Student: A methionine sits on a loop of this site, right beside another. Whose surface is this?

Tutor: It belongs to the glucose-subfamily IIA component of a Bacillota phosphotransferase system. All structures and binding effects here are computed, not measured.

Student: The target sequence is MFKKLFKKEKSETVYAHATGEFIPLSDVPDPVFNQKMMGEGIAIKPTNGTIVAPISGEIIQLADTLHAFGIRSELGQEILVHIGLETVALKGEGFKALAAMGDKVEKGDGIIQVDLAYIEEHAASTIVPMVVTNSADGKFEFEWKEVTETIAGKTEVFTTSSKS

The starting minibinder is SVLTKAKVNVLKLVPKGGKNLEEQLKEAFKKARKETEDKDVIKLLDKMEKQTLEAYKKLAKKGKYIKFQRKVVKIMIMN

Each round mutates the incumbent, the best binder so far. First, L11E removes a leucine lying against target V32 and M37, and K74A a lysine against target Q61. Beneficial, detrimental or neutral?

Tutor: Strongly detrimental, by prediction. No reliable pose emerges. Placing a charge against a greasy patch is probably costly, though K74A may share the blame.

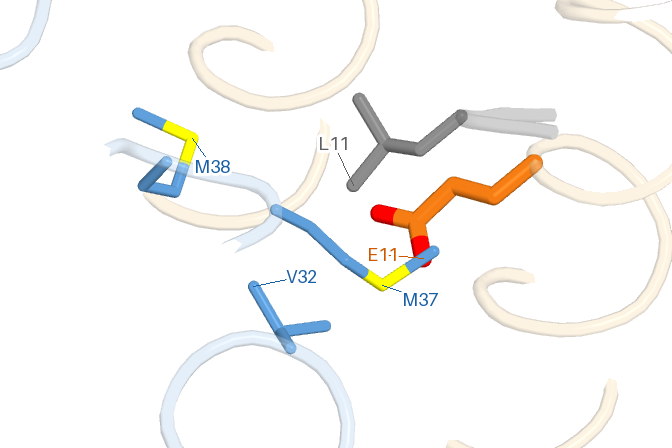
L11E beside target V32, M37 and M38, with the old side chain gray, the new orange and the target's residues blue. Each close-up shows one of several predicted models, with close polar atoms joined by dashes; the discussion ignores those that don't recur across predictions.

Student: Q51E and K61L alter helix 3 residues with no lasting target contact. Do they disrupt association?

Tutor: No, predicted association is about the same. Neither replacement engages the target, so the incumbent stays.

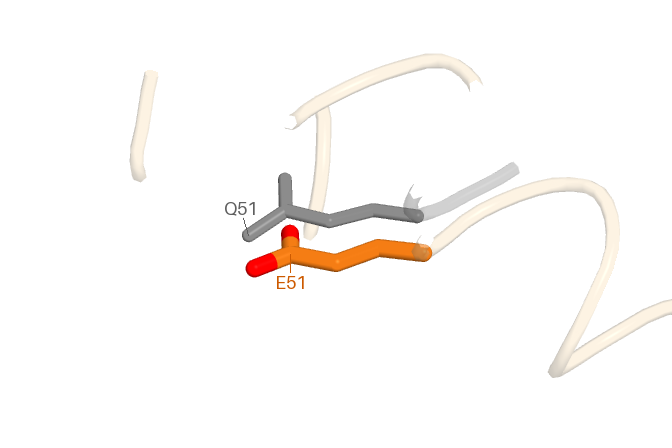
Q51E, with no target residue near enough to draw.

Student: E35K lies off the interface, while V73R replaces a helix 4 valine resting on target M38 and T133. Stickier?

Tutor: Likely unchanged. Arginine keeps the M38 contact, presumably through its hydrocarbon stem, but loses T133, while binder I77 reaches target F33. The pair is dropped.

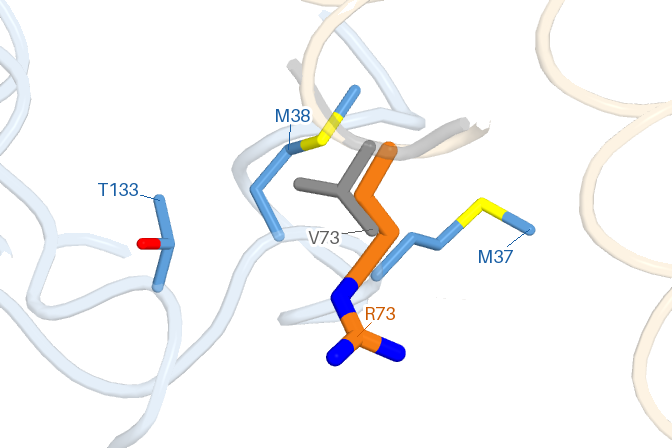
V73R with target M37, M38 and T133.

Student: V73R returns with T4I and K5Q. Binder T4 touches target P31 and hydrogen-bonds to E86, and K5 has no steady partner. What happens to binding?

Tutor: Predicted binding stays put, as does the incumbent. Isoleucine gives up the hydrogen bond but touches target D30, P31 and E86, and arginine bonds to the backbone of target M37 and T133. Gains and losses may cancel.

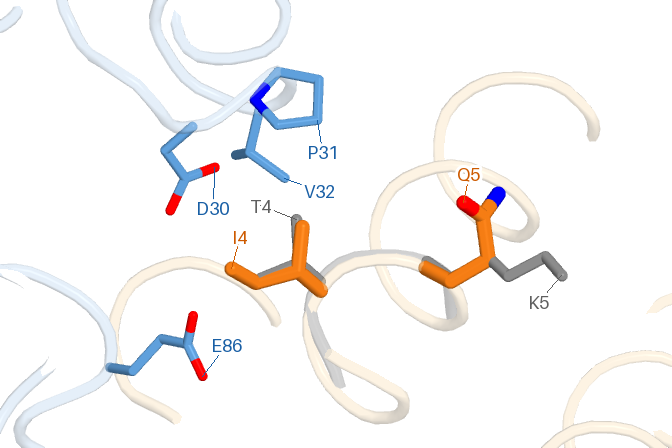
T4I and K5Q with target D30, P31, V32 and E86.

Student: L3Q changes a leucine grazing target V88, and K74F the lysine against target Q61. Is the hold reduced?

Tutor: Yes, the modelled hold weakens. The pose shifts, and neither new residue finds a steady partner. A rigid ring may be a poor substitute for flexible lysine.

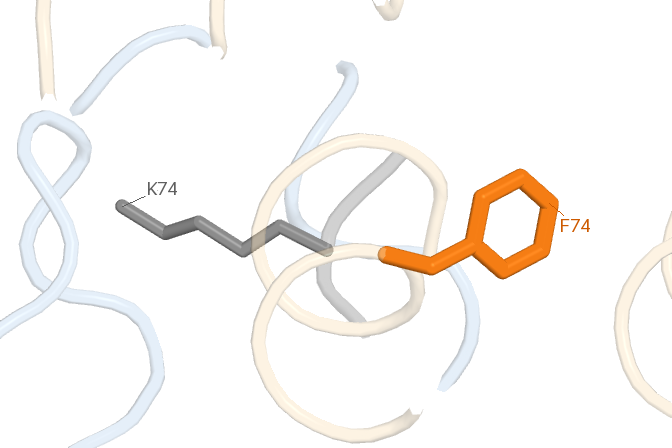
K74F, with the old binder laid onto the new pose and no target residue near enough to draw.

Student: Now K31Q, away from the target, joins V73R, at the valine on target M38 and T133. Bad news?

Tutor: Neutral news, by prediction, and neither is kept. Arginine again leans on target M38, so it seems tolerated without being enough to help.

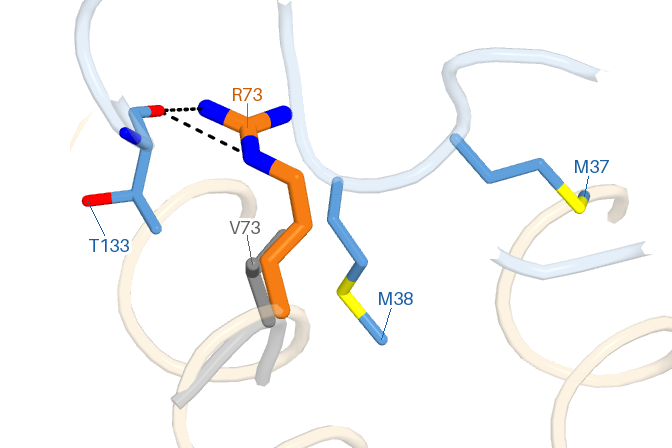
V73R near target M37, M38 and T133.

Student: Next are K12V, R70L and M76I. The old lysine and methionine brush target M37 and M38 respectively, and the arginine forms a salt bridge with target D137. Which label?

Tutor: Strongly detrimental in the prediction, with no trustworthy pose. Leucine cannot pair with an acid, which may matter, but the three effects cannot be separated.

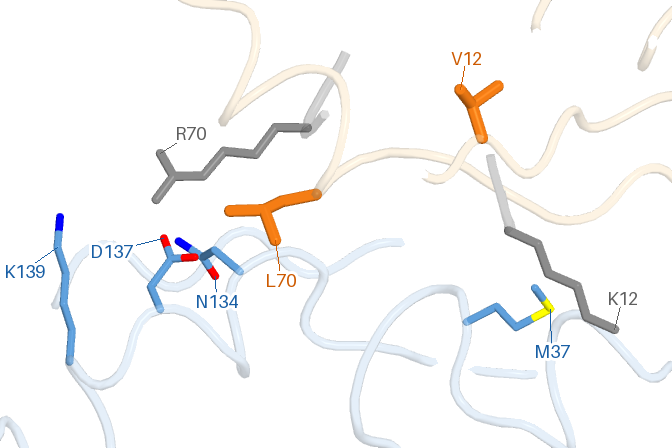
R70L and K12V laid onto the earlier pose, with target M37, N134, D137 and K139.

Student: V73I changes the valine on target M38 and T133, and M78E a methionine against target Q61, L62, A63 and A68. Is association disrupted?

Tutor: No, it is predicted to be unaffected, and the incumbent stands. Isoleucine keeps the valine's partners. Glutamate loses much of the packing but hydrogen-bonds to target Q61, and binder I77 gains a backbone hydrogen bond with target H67, perhaps compensating.

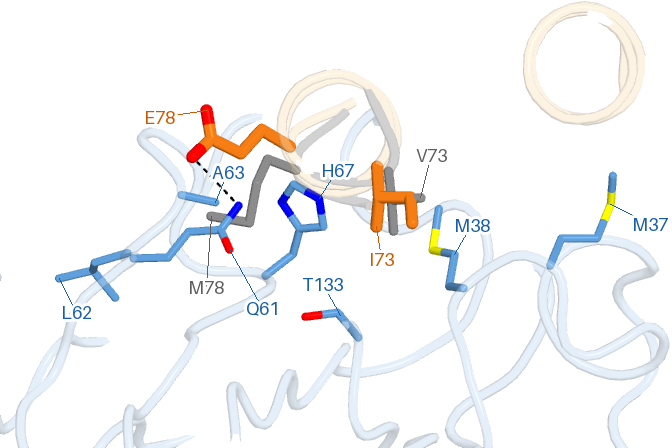
M78E and V73I with target M37, M38, Q61, L62, A63, H67 and T133.

Student: T4K replaces the threonine on target P31 and E86, and M76F the methionine skimming target M38. Stickier?

Tutor: No, likely less sticky. Lysine forms a salt bridge with target E86, but binder S1 loses its bond to that acid and binder K7 leaves target V32. Phenylalanine still only skims M38. The new bridge may simply displace existing contacts.

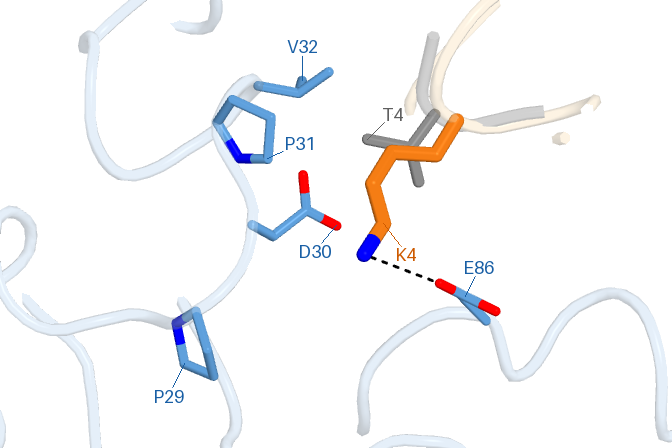
T4K with target P29, D30, P31, V32 and E86.

Student: Take Q69K, R70N and V73R. Binder Q69 has no steady partner, R70 pairs with target D137, and V73 rests on target M38 and T133. What happens?

Tutor: Predicted binding increases, and all three carry forward. Asparagine hydrogen-bonds to target D137 and touches N134. The new arginine packs against target M38 and T133 and bonds to the backbone of M37 and T133, while the lysine stays free. Since earlier V73R variants are neutral, the combination probably matters.

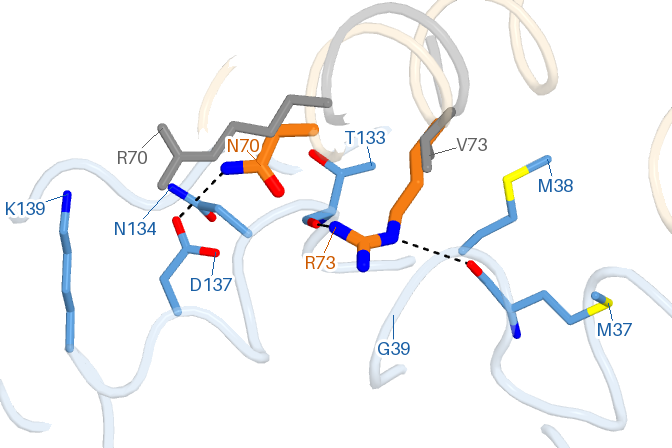
V73R and R70N with target M37, M38, G39, T133, N134, D137 and K139.

Student: E37K and K71E reverse charges at binder positions with no steady target contact. Does the hold weaken?

Tutor: No, the modelled hold becomes firmer, making this the incumbent. Neither new residue engages the target, though binder K74 shifts its packing from target E78 to T133. The contacts don't really explain the gain.

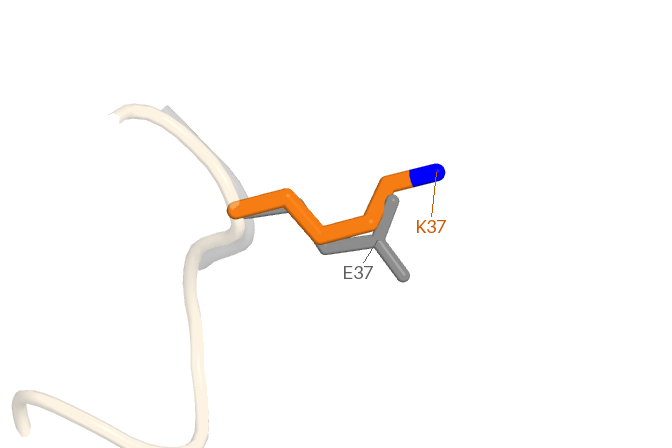
E37K, with no target residue close enough to show.

Student: D40Q removes a salt bridge with target K91, and K47R changes a lysine barely reaching target D64. Bad news?

Tutor: The predicted news is neutral, so neither is kept. Glutamine hydrogen-bonds to target K91 and arginine forms a salt bridge with D64, plausibly an even trade.

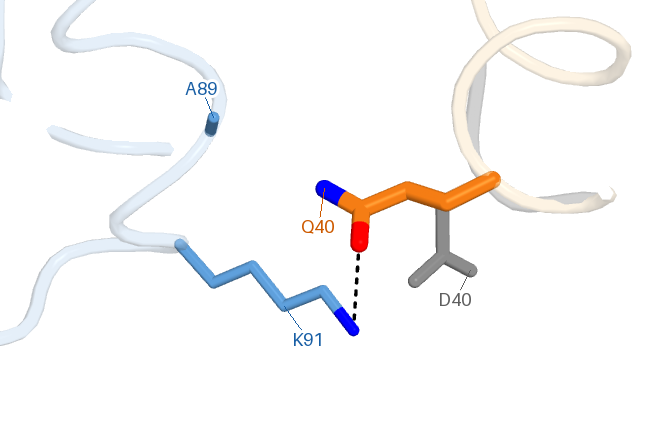
D40Q with target A89 and K91.

Student: V8A trims a valine on target P31 and M37, and K67E changes a lysine with no steady partner. Your label?

Tutor: Beneficial, by prediction, and both are kept. Alanine retains only target M37, and the glutamate stays free. Binder N70 trades target D137 for hydrogen bonds to target E78 and T133, while binder R73 releases the M37 backbone. The binder may settle differently, but neither mutation can be credited alone.

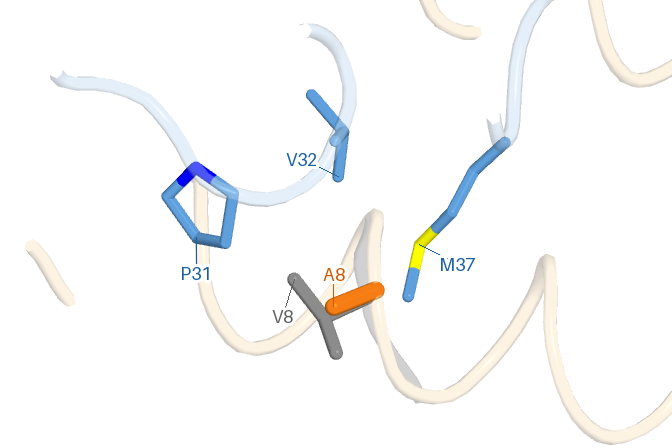
V8A with target P31, V32 and M37.

Student: Consider A8R, L44I and N70R. The alanine touches target M37, the leucine target V88, and the asparagine target E78, T133 and N134. Is association disrupted?

Tutor: Yes, predicted association falls. Binder R8 touches target V32 and M37, and isoleucine keeps V88. Binder R70 regains target D137 but sits near the like-charged K139, without asparagine's hydrogen bonds. That, and binder M76 leaving target M38, may account for it.

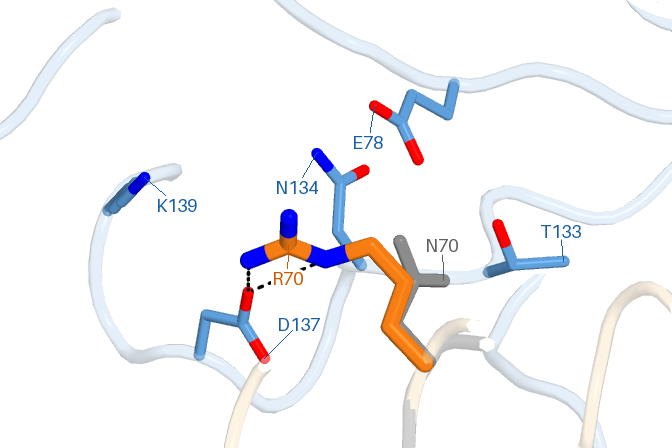
N70R with target E78, T133, N134, D137 and K139.

Student: M76I changes the methionine now packed on target M38, and M78Y the one on target Q61, L62, A63 and A68. Stickier?

Tutor: No, likely far less sticky. Isoleucine loses M38. Tyrosine reaches target F69 and L80, but binder N70 loses its bonds to target E78 and T133. The bulky ring may push helix 4 out of place.

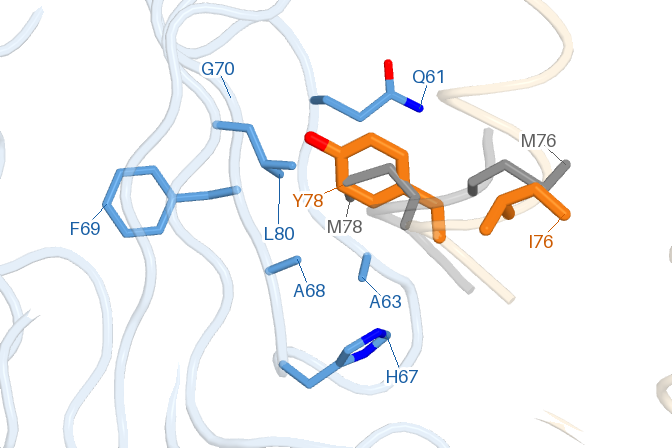
M78Y and M76I with target Q61, A63, H67, A68, F69, G70 and L80.

Student: Now A8V, N70R and K74R. The alanine touches target M37, the asparagine bonds to target E78 and T133, and the lysine pairs with target E78 while lying on L80 and T133. What happens?

Tutor: Predicted binding drops sharply. Valine regains target P31, but binder R70 takes over target E78, and binder R74 is left against target Q61. Keeping the positive charge apparently cannot replace the original fit.

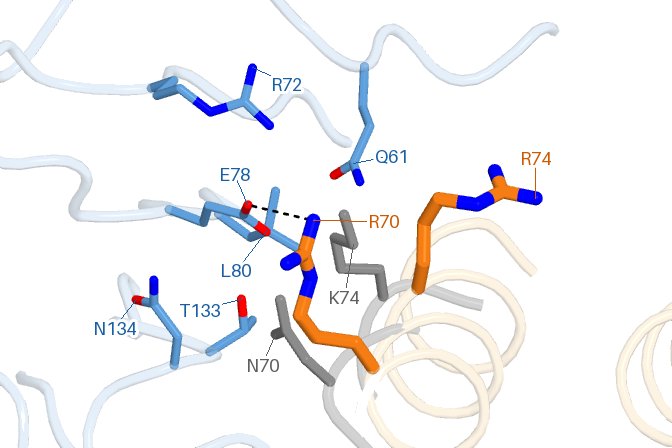
N70R and K74R with target Q61, R72, E78, L80, T133 and N134.

Student: K74S shortens that same lysine, M78T the methionine on target Q61, L62, A63 and A68, and N79M changes a residue grazing target H67 and V88. Is the hold reduced?

Tutor: Yes, greatly, in the prediction. Serine bonds to target Q61 in place of the salt bridge, threonine and the new methionine barely reach the surface, and binder N70 loses its hydrogen bonds. The shortened side chains probably cannot span the gap.

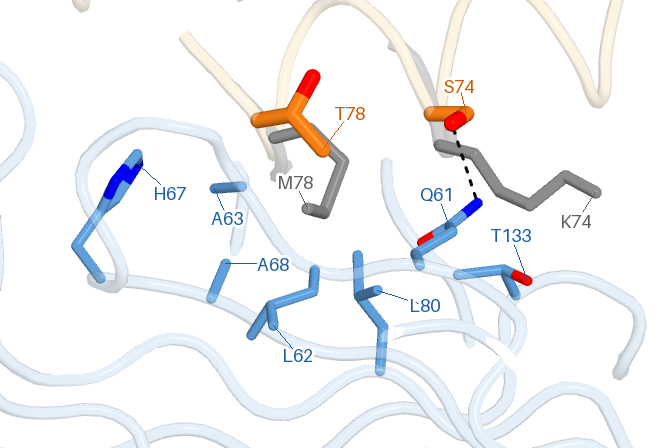
M78T and K74S with target Q61, L62, A63, H67, A68, L80 and T133.

Student: T4E, L44I and K74R alter the threonine on target P31, the leucine on target V88, and the lysine on target E78, L80 and T133. Bad news?

Tutor: Yes, predicted binding suffers. Glutamate lands near target D30, where like charges may repel, while isoleucine keeps V88. Arginine retains the bridge to target E78 but loses T133, and binder N70 swings back to target D137.

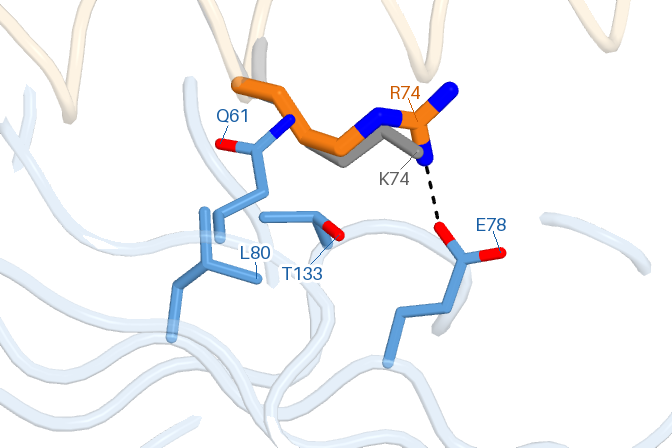
K74R with target Q61, E78, L80 and T133.

Student: Which design comes out best?

Tutor: The one carrying V8A, E37K, K67E, Q69K, R70N, K71E and V73R. Its modelled interface is confident, and its predicted binding is far better than the start's.

Its sequence is SVLTKAKANVLKLVPKGGKNLEEQLKEAFKKARKETKDKDVIKLLDKMEKQTLEAYKKLAKKGKYIEFKNEVRKIMIMN

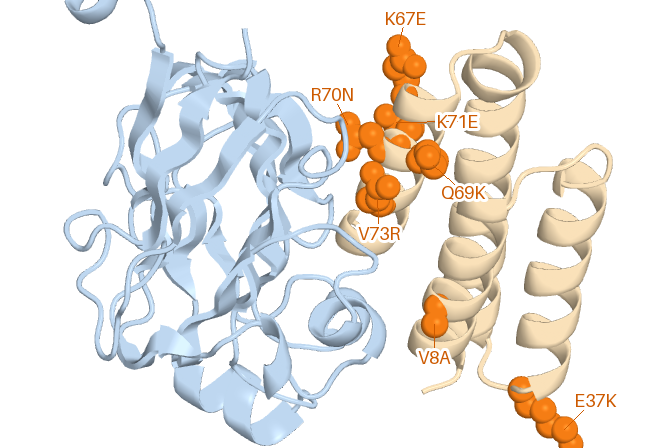
The final complex, with the target pale blue, the binder pale orange and side chains differing from the start as orange spheres.

Student: So what does this target want?

Tutor: The predictions favor hydrophobic cover for target V32, M37 and M38, supplied by binder L11, M76, I77 and a small A8. Binder I77 also lies on target L80 and H82, and L44 on target V88. Flexible M78 suits the patch around target A63, although glutamate is tolerated in one pairing.

Around target E78 and T133, they favor a compact hydrogen-bonding N70, R73 reaching the backbone, and lysine at 74. At the edges, binder S1, D40 and K47 meet target E86, K91 and D64, respectively.

They disfavor charge at binder position 11, a charged residue at 4, isoleucine at 76, tyrosine or threonine at 78, returning 70 to arginine, and every tested replacement of K74. Since mutations always come in groups, each preference remains an inference.